The target is a trafficking protein particle complex subunit from Saccharomycetales.

Target sequence: MGVKSIYILNKAGGLIFQRDFGDSLSKLDSNDYLVIAGTLHSVHAITTRISPVAGSSGLTVMETPSFSLHIFQSQTGIKFMILTDRQQYGIDSIASRIHHLYSDYVMKNPFYTLEMPIRCEKFDRYLGAYISTVA

Starting minibinder: SEELKEIMEDGFDYFKRQVEDYNPSSEILRILIRLIRKYKRKAEKEKGKPYAKEIIKFLENMLKFAEKELKKAEKEEARRSH

The two are predicted to dock like this:
Amino acid sequence: MGVKSIYILNKAGGLIFQRDFGDSLSKLDSNDYLVIAGTLHSVHAITTRISPVAGSSGLTVMETPSFSLHIFQSQTGIKFMILTDRQQYGIDSIASRIHHLYSDYVMKNPFYTLEMPIRCEKFDRYLGAYISTVA
Amino acid sequence: SEELKEIMEDGFDYFKRQVEDYNPSSEILRILIRLIRKYKRKAEKEKGKPYAKEIIKFLENMLKFAEKELKKAEKEEARRSH
């Protein structure tokens, strides 16, 4: 019910954050998110050659029999993958909030090295608190 | 343009290798197909711009490969369910 998992991947497709918020029955395995992120990176990189502005980020929703997958890519190429129950409402607000938390507590952290795994206690705690309210 | 052609060829080879190496389920393949289709629709809206035809063709080739792999995965999964 609600948000099941959140994955954040760096520009190269490497996993920099993963957190599960419930049962892992619909959890992507390590290979699955790598394939999805790599595909996203390839198609985004190529299509921005036509129109860099028009090829900018947008939330993509993909329904499966087991879960809904929501993909958002920031302007800097950071990929956010949000795994939810099917037909999750309010996903635009959820994605916006997750990006805001990332921006405030990860990107603005002077001790964080870009592209490296996220090890920020405030980000993890505030994210957990927020996701608990979405259910 | 020659640089773009190389990037597209390398990207397609990488995509094929990823799918072949990791053998994703039909569920994951449907995700990939929808992602490729979304970007193909974006490119089609811009088909009057430079390189649009080449990029659309690249996405069509990716889509054809992914659809072929989906059929294989669905057939294998149906066989295993019995």

All structures and binding effects described here are computed predictions that only experiments could confirm.

Q: How does Phe58Leu, in helix 3 of the binder, compare with the starting design?

A: Computed binding goes up, and this variant becomes the reference, the design on which further mutations are made. Both side chains rest against target Ile46. Binder Ile7 shifts from target Ile46 to Arg49, while binder Met8 and Met62 lose their contacts. These rearrangements do not readily explain the gain.

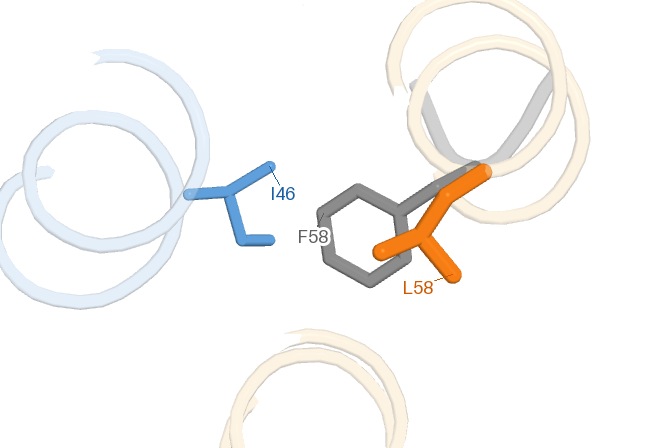
Phe58Leu beside target Ile46, with the old side chain gray, the new one orange and the target residue blue. Only one of the repeated predictions is pictured each time, with dashes for its possible hydrogen bonds; the text follows the consensus of the predictions, so the two can differ.

Q: What happens with Gly11Asn/Tyr39Gln, in helices 1 and 2?

A: The pair underperforms badly in silico, and the binder can no longer be placed reliably. Binder Tyr39 lies against target Leu40, Val43, His44 and Thr47, a patch that a smaller, polar glutamine probably covers poorly. Asparagine in place of binder Gly11 could also crowd target Ser42 and Ile46, so either mutation may be responsible.

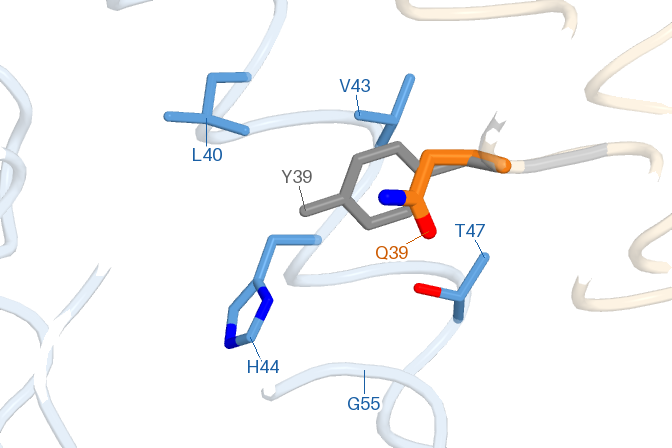
Tyr39Gln, overlaid on the reference pose, with target Leu40, Val43, His44 and Thr47.

Q: What does Lys38Arg do in helix 2?

A: It is computed to be unfavorable. Arginine keeps lysine's positive charge, along with its hydrogen bond and packing with target Thr60. Elsewhere, binder Ile7 loses touch with target Arg49, but the local contacts offer no explanation.

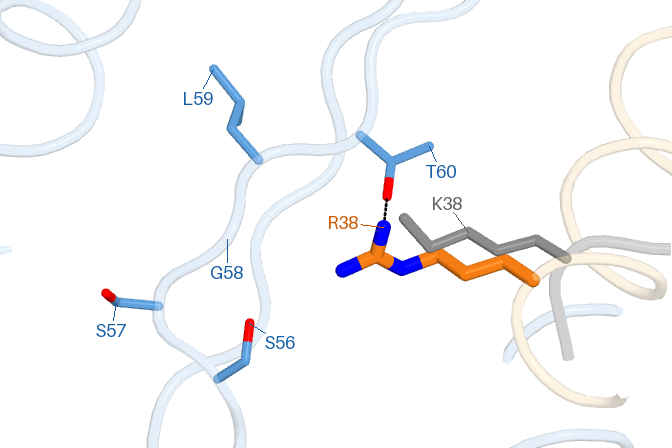
Lys38Arg alongside target residues Ser56 through Thr60.

Q: How does Gln18His/Leu35Trp/Tyr39Ile/Ala43Phe fare, across helices 1 and 2?

A: The modelled interaction gets much weaker, leaving no dependable binding geometry. In the reference, binder Leu35 fits against target Thr39, Leu40 and Met62, while binder Gln18 and Ala43 only graze the surface. Tryptophan may overfill the leucine's site, and isoleucine lacks the broad ring of binder Tyr39, but the effects cannot be separated.

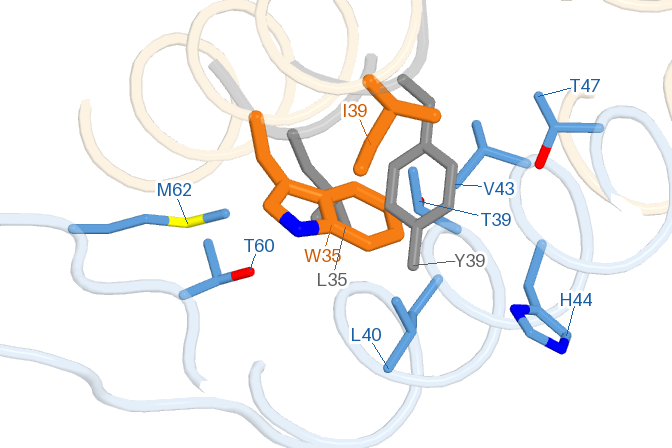
Leu35Trp/Tyr39Ile, superimposed on the reference pose, with target Thr39, Leu40, Val43, His44 and Met62.

Q: What follows from Ile7Asp/Phe15Trp/Glu46Tyr/Leu58His, spread over helix 1, the loop after helix 2, and helix 3?

A: This set outperforms the reference in silico, and all four mutations are carried forward. Binder Asp7 replaces simple packing on target Arg49 with a salt bridge, pairing opposite charges. Binder Trp15 keeps an aromatic ring against target Thr39 and adds a hydrogen bond, which its ring NH makes possible.

Binder Tyr46 lies on target Ile50 and Ser51, where glutamate meets Ile50 and Ala54, and binder His58 stays on target Ile46. Binder Met8 and Met62 regain their contacts, although Tyr14 leaves target Gly38. The new polar bonds plausibly help, but no single mutation can be credited.

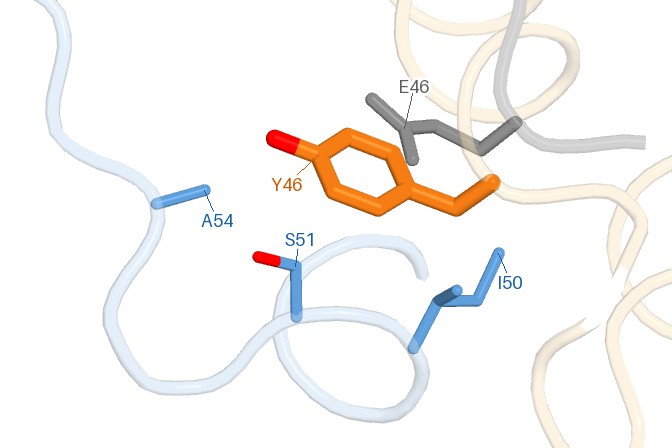
Glu46Tyr with target Ile50, Ser51 and Ala54.

Q: What is the effect of Lys49His, in the same binder loop?

A: Computed binding is essentially unchanged, so the reference stays. Histidine leans on target Ile50 as lysine does, suggesting that either a ring or a flexible carbon chain can serve here. Binder Ile55 loses its own contact with that residue at no evident cost.

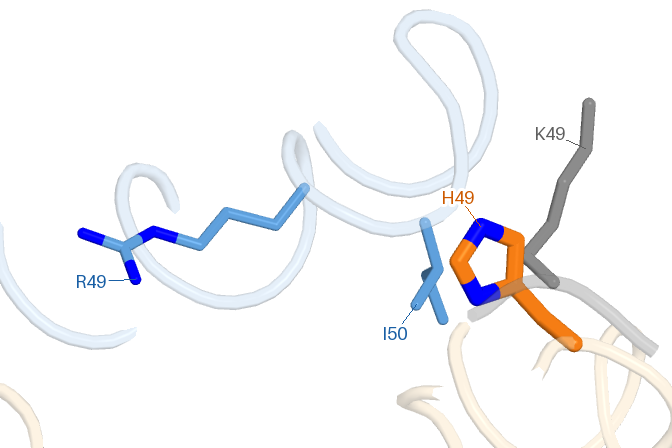
Lys49His next to target Arg49 and Ile50.

Q: How does Leu4Phe/Ile36His/Ala43Leu/Lys49Arg perform, spanning helices 1 and 2 and the loop?

A: Computed binding goes down sharply. Binder Phe4 still meets target Arg49, binder Leu43 reaches target Thr47 and Ile50, and the new arginine hydrogen-bonds to the backbone of target Ile50. However, binder position 36 moves from target Thr39 to Val43, which binder Met62 no longer touches. A polar histidine may disturb this hydrophobic region, or the larger side chains may crowd each other. Added contacts do not guarantee a better prediction.

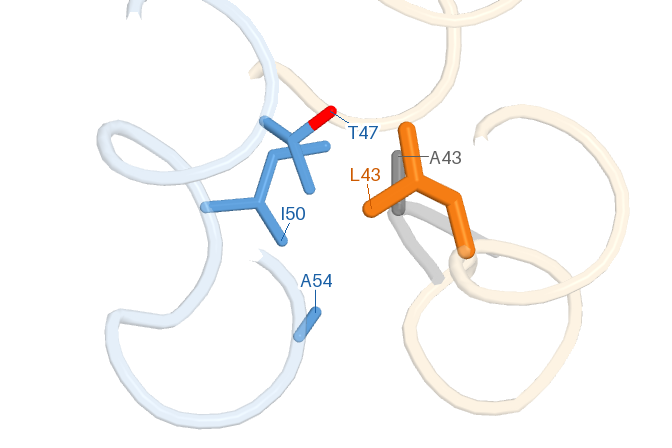
Ala43Leu with target Thr47, Ile50 and Ala54.

Q: What comes of Ile31Ala/Ala52Gly, in helices 2 and 3?

A: The modelled interaction gets weaker. Binder Ile31 nestles among target Ile36, Met62, Thr64, Phe67 and Leu69, whereas alanine only brushes Met62 and Thr64. The hydrogen bond from binder Lys38 to target Thr60 also disappears. Emptying this largely hydrophobic pocket is a likely cause, although glycine at the edge of the interface could also loosen helix 3.

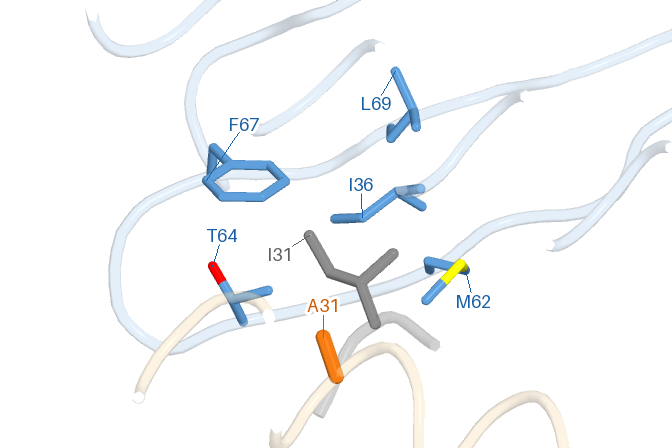
Ile31Ala among target Ile36, Met62, Thr64, Phe67 and Leu69.

Q: How does the design respond to Ile55Tyr, in helix 3?

A: It underperforms in silico. Tyrosine retains isoleucine's packing against target Ile46 and Ile50 and adds hydrogen bonds to target Thr47 and the Val43 backbone. Meanwhile, binder Tyr46 and Lys49 come off target Ile50, and binder Ile31 loses target Leu69. The bulky ring seems to gain its bonds at the expense of other residues' fit.

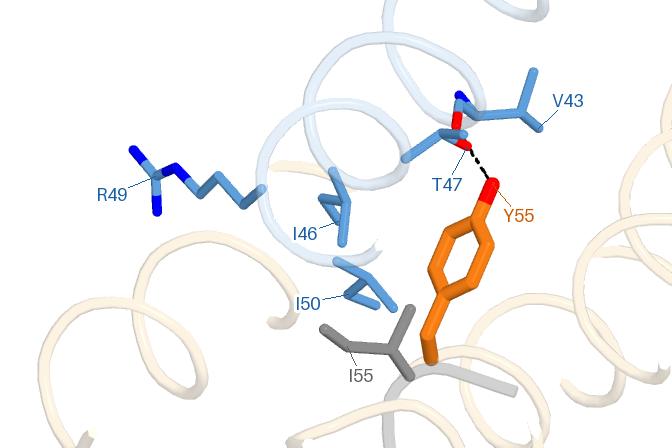
Ile55Tyr with target Val43, Ile46, Thr47, Arg49 and Ile50.

Q: What about Ile55Ala/Glu67Arg, both in helix 3?

A: The pair is computed to be roughly neutral and is not kept. Alanine still touches target Ile50, but both it and binder Met8 lose target Ile46. Binder position 67 makes no lasting target contact with either charge. Unless the mutations offset each other, position 55 appears to tolerate shrinking better than growing.

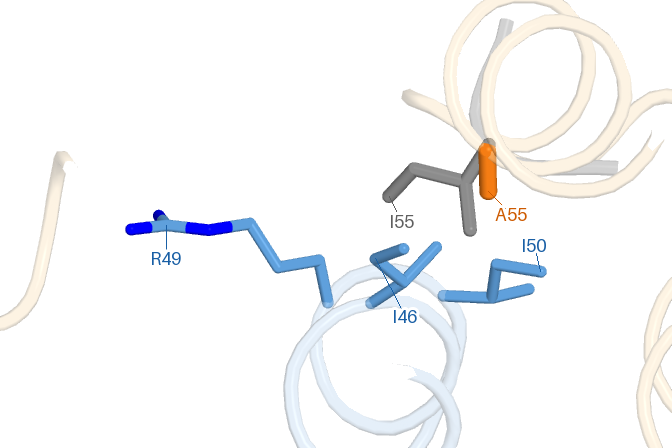
Ile55Ala near target Ile46, Arg49 and Ile50.

Q: Where does Tyr22His/Glu27Gln, in helices 1 and 2, leave the design?

A: Computed binding stays about level, and the reference stands. Histidine preserves the ring's contacts with target Asn31 and Val35 but loses Leu34. Glutamine gives up glutamate's hydrogen bonds to target Thr64 and Ser66 and merely skims that loop. These bonds may contribute little, perhaps because water competes for them.

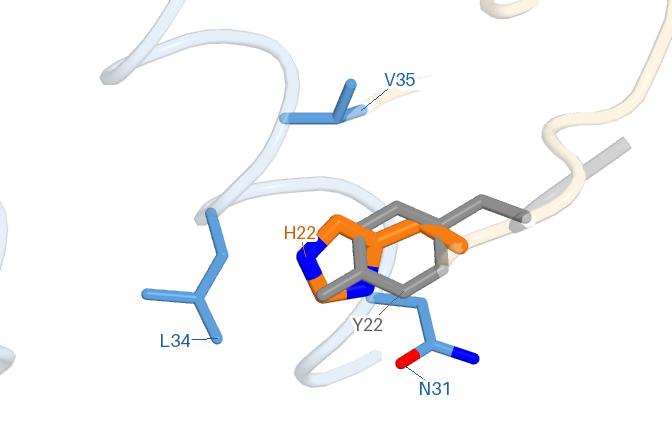
Tyr22His beside target Asn31, Leu34 and Val35.

Q: What results from Ile28Met/Leu35Phe, both in helix 2?

A: The combination is computed to be highly unfavorable, and the binder's placement becomes uncertain. In the reference, binder Ile28 meets target Leu28, Asp32 and Ile36, while binder Leu35 meets target Leu40, Met62 and Ile71. Both replacements remain hydrophobic, so shape is the likelier problem. This echoes the variant containing Leu35Trp, though neither trial isolates an aromatic ring at that position.

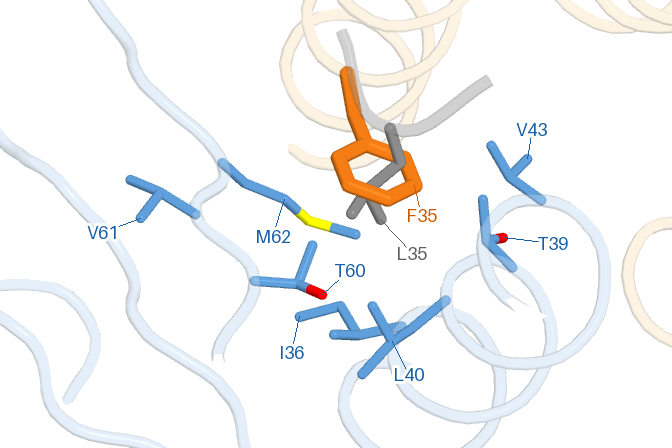
Leu35Phe, overlaid on the reference pose, with target Ile36, Thr39, Leu40, Val43 and Met62.

Q: What does Lys38Arg do in helix 2 of the current reference?

A: This time the modelled interaction hardly changes, and lysine is retained. Arginine stays against target Thr60 but lacks lysine's hydrogen bond to it. Since the earlier trial keeps that bond yet fares worse, the bond does not explain the outcomes, which appear to depend on the surrounding sequence.

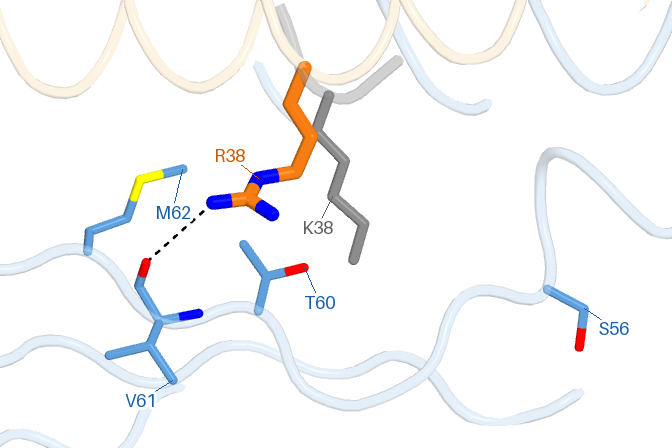
Lys38Arg with target Ser56, Thr60, Val61 and Met62.

Q: How does Arg34Gln/Lys49His, in helix 2 and the following loop, compare?

A: The modelled interaction gets much stronger, and the pair enters the reference. Like arginine, binder Gln34 lies against target Met62 and hydrogen-bonds to the backbone of target Glu63. Binder His49 remains on target Ile50, while binder Lys38 switches its hydrogen bond from target Thr60 to the Val61 backbone.

Lys49His alone is neutral in this same background, which points to Arg34Gln, either by itself or together with the histidine. A shorter, uncharged side chain may let helix 2 settle better along the target strand, though the modest contact changes do not account for so large a gain.

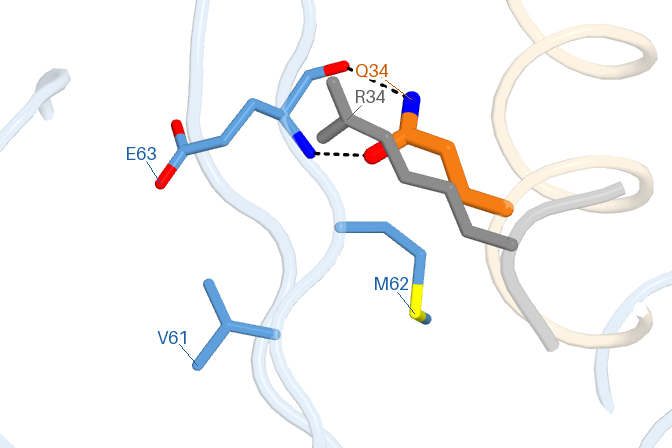
Arg34Gln alongside target Val61, Met62 and Glu63.

Q: What is the effect of Ile31Gln, in helix 2?

A: Computed binding goes down steeply. Glutamine keeps target Met62 but loses isoleucine's contacts with target Ile36, Thr64, Phe67 and Leu69, and binder Tyr22 and Glu27 lose some packing too. This single mutation supports what the alanine variant suggests: the pocket seems to need a nonpolar side chain large enough to fill it.

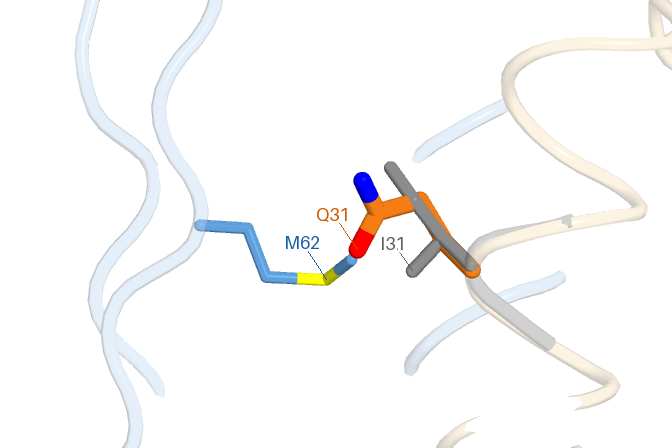
Ile31Gln beside target Met62, with the reference binder overlaid on the new pose.

Q: What happens with Val19Glu/Leu59Pro, in helices 1 and 3?

A: The variant underperforms severely in silico, with no trustworthy arrangement on the target. Binder Leu59 covers target Val43 and Ile46, and proline would probably both lose that packing and distort the helix. Glutamate also puts a charge where binder Val19 lightly touches target Val35. Either change could contribute.

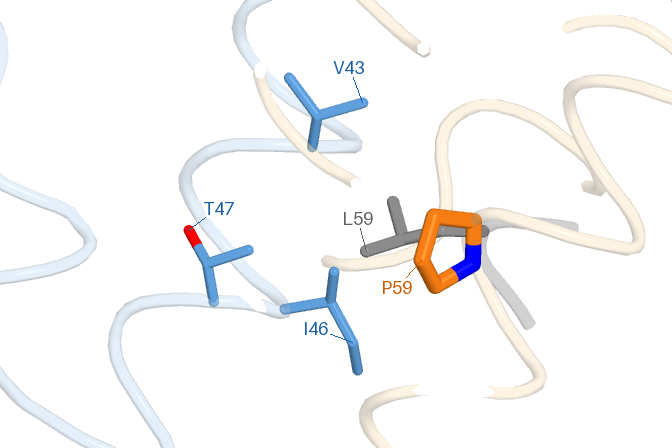
Leu59Pro, superimposed on the reference pose, with target Val43, Ile46 and Thr47.

The best design overall carries Ile7Asp/Phe15Trp/Arg34Gln/Glu46Tyr/Lys49His/Phe58His and far outperforms the starting design in silico.

Final sequence: SEELKEDMEDGFDYWKRQVEDYNPSSEILRILIQLIRKYKRKAEKYKGHPYAKEIIKHLENMLKFAEKELKKAEKEEARRSH

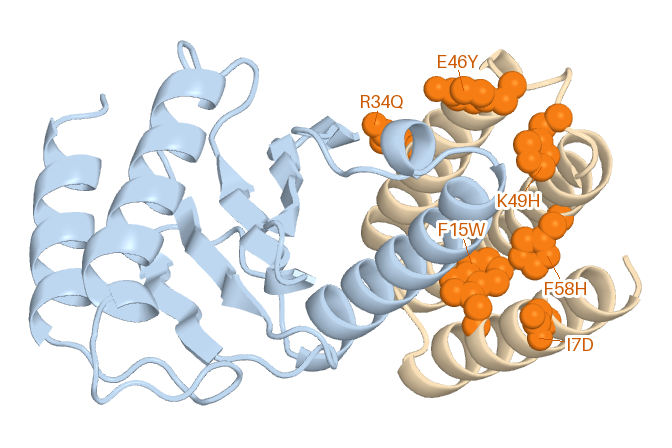
The whole final complex, with the target pale blue, the binder pale orange and side chains that differ from the start as orange spheres.

For this target, the predictions favor a closely fitted hydrophobic face on binder helix 2. The clearest preference is for Ile31 in the pocket lined by target Ile36, Met62, Phe67 and Leu69. Combined mutations also support keeping aliphatic side chains at binder positions 28, 35, 36 and 59, and an aromatic Tyr39 over target Leu40, Val43 and His44.

Around that core, the favored design offers an acidic Asp7 to target Arg49, a hydrogen-bonding Trp15 to target Thr39, and a Tyr46 ring to target Ile50, although these are supported only as a group with binder His58. Along the target strand, it places a neutral Gln34 and a lysine at position 38, both bonded to the backbone. Binder positions 22, 27 and 49 appear more tolerant.

The predictions argue against a small or polar residue at binder position 31 and against tyrosine at 55. More tentatively, they disfavor aromatic rings at 35, histidine at 36, loss of the ring at 39 and proline in helix 3. Extra hydrogen bonds appear not to pay when they displace good packing.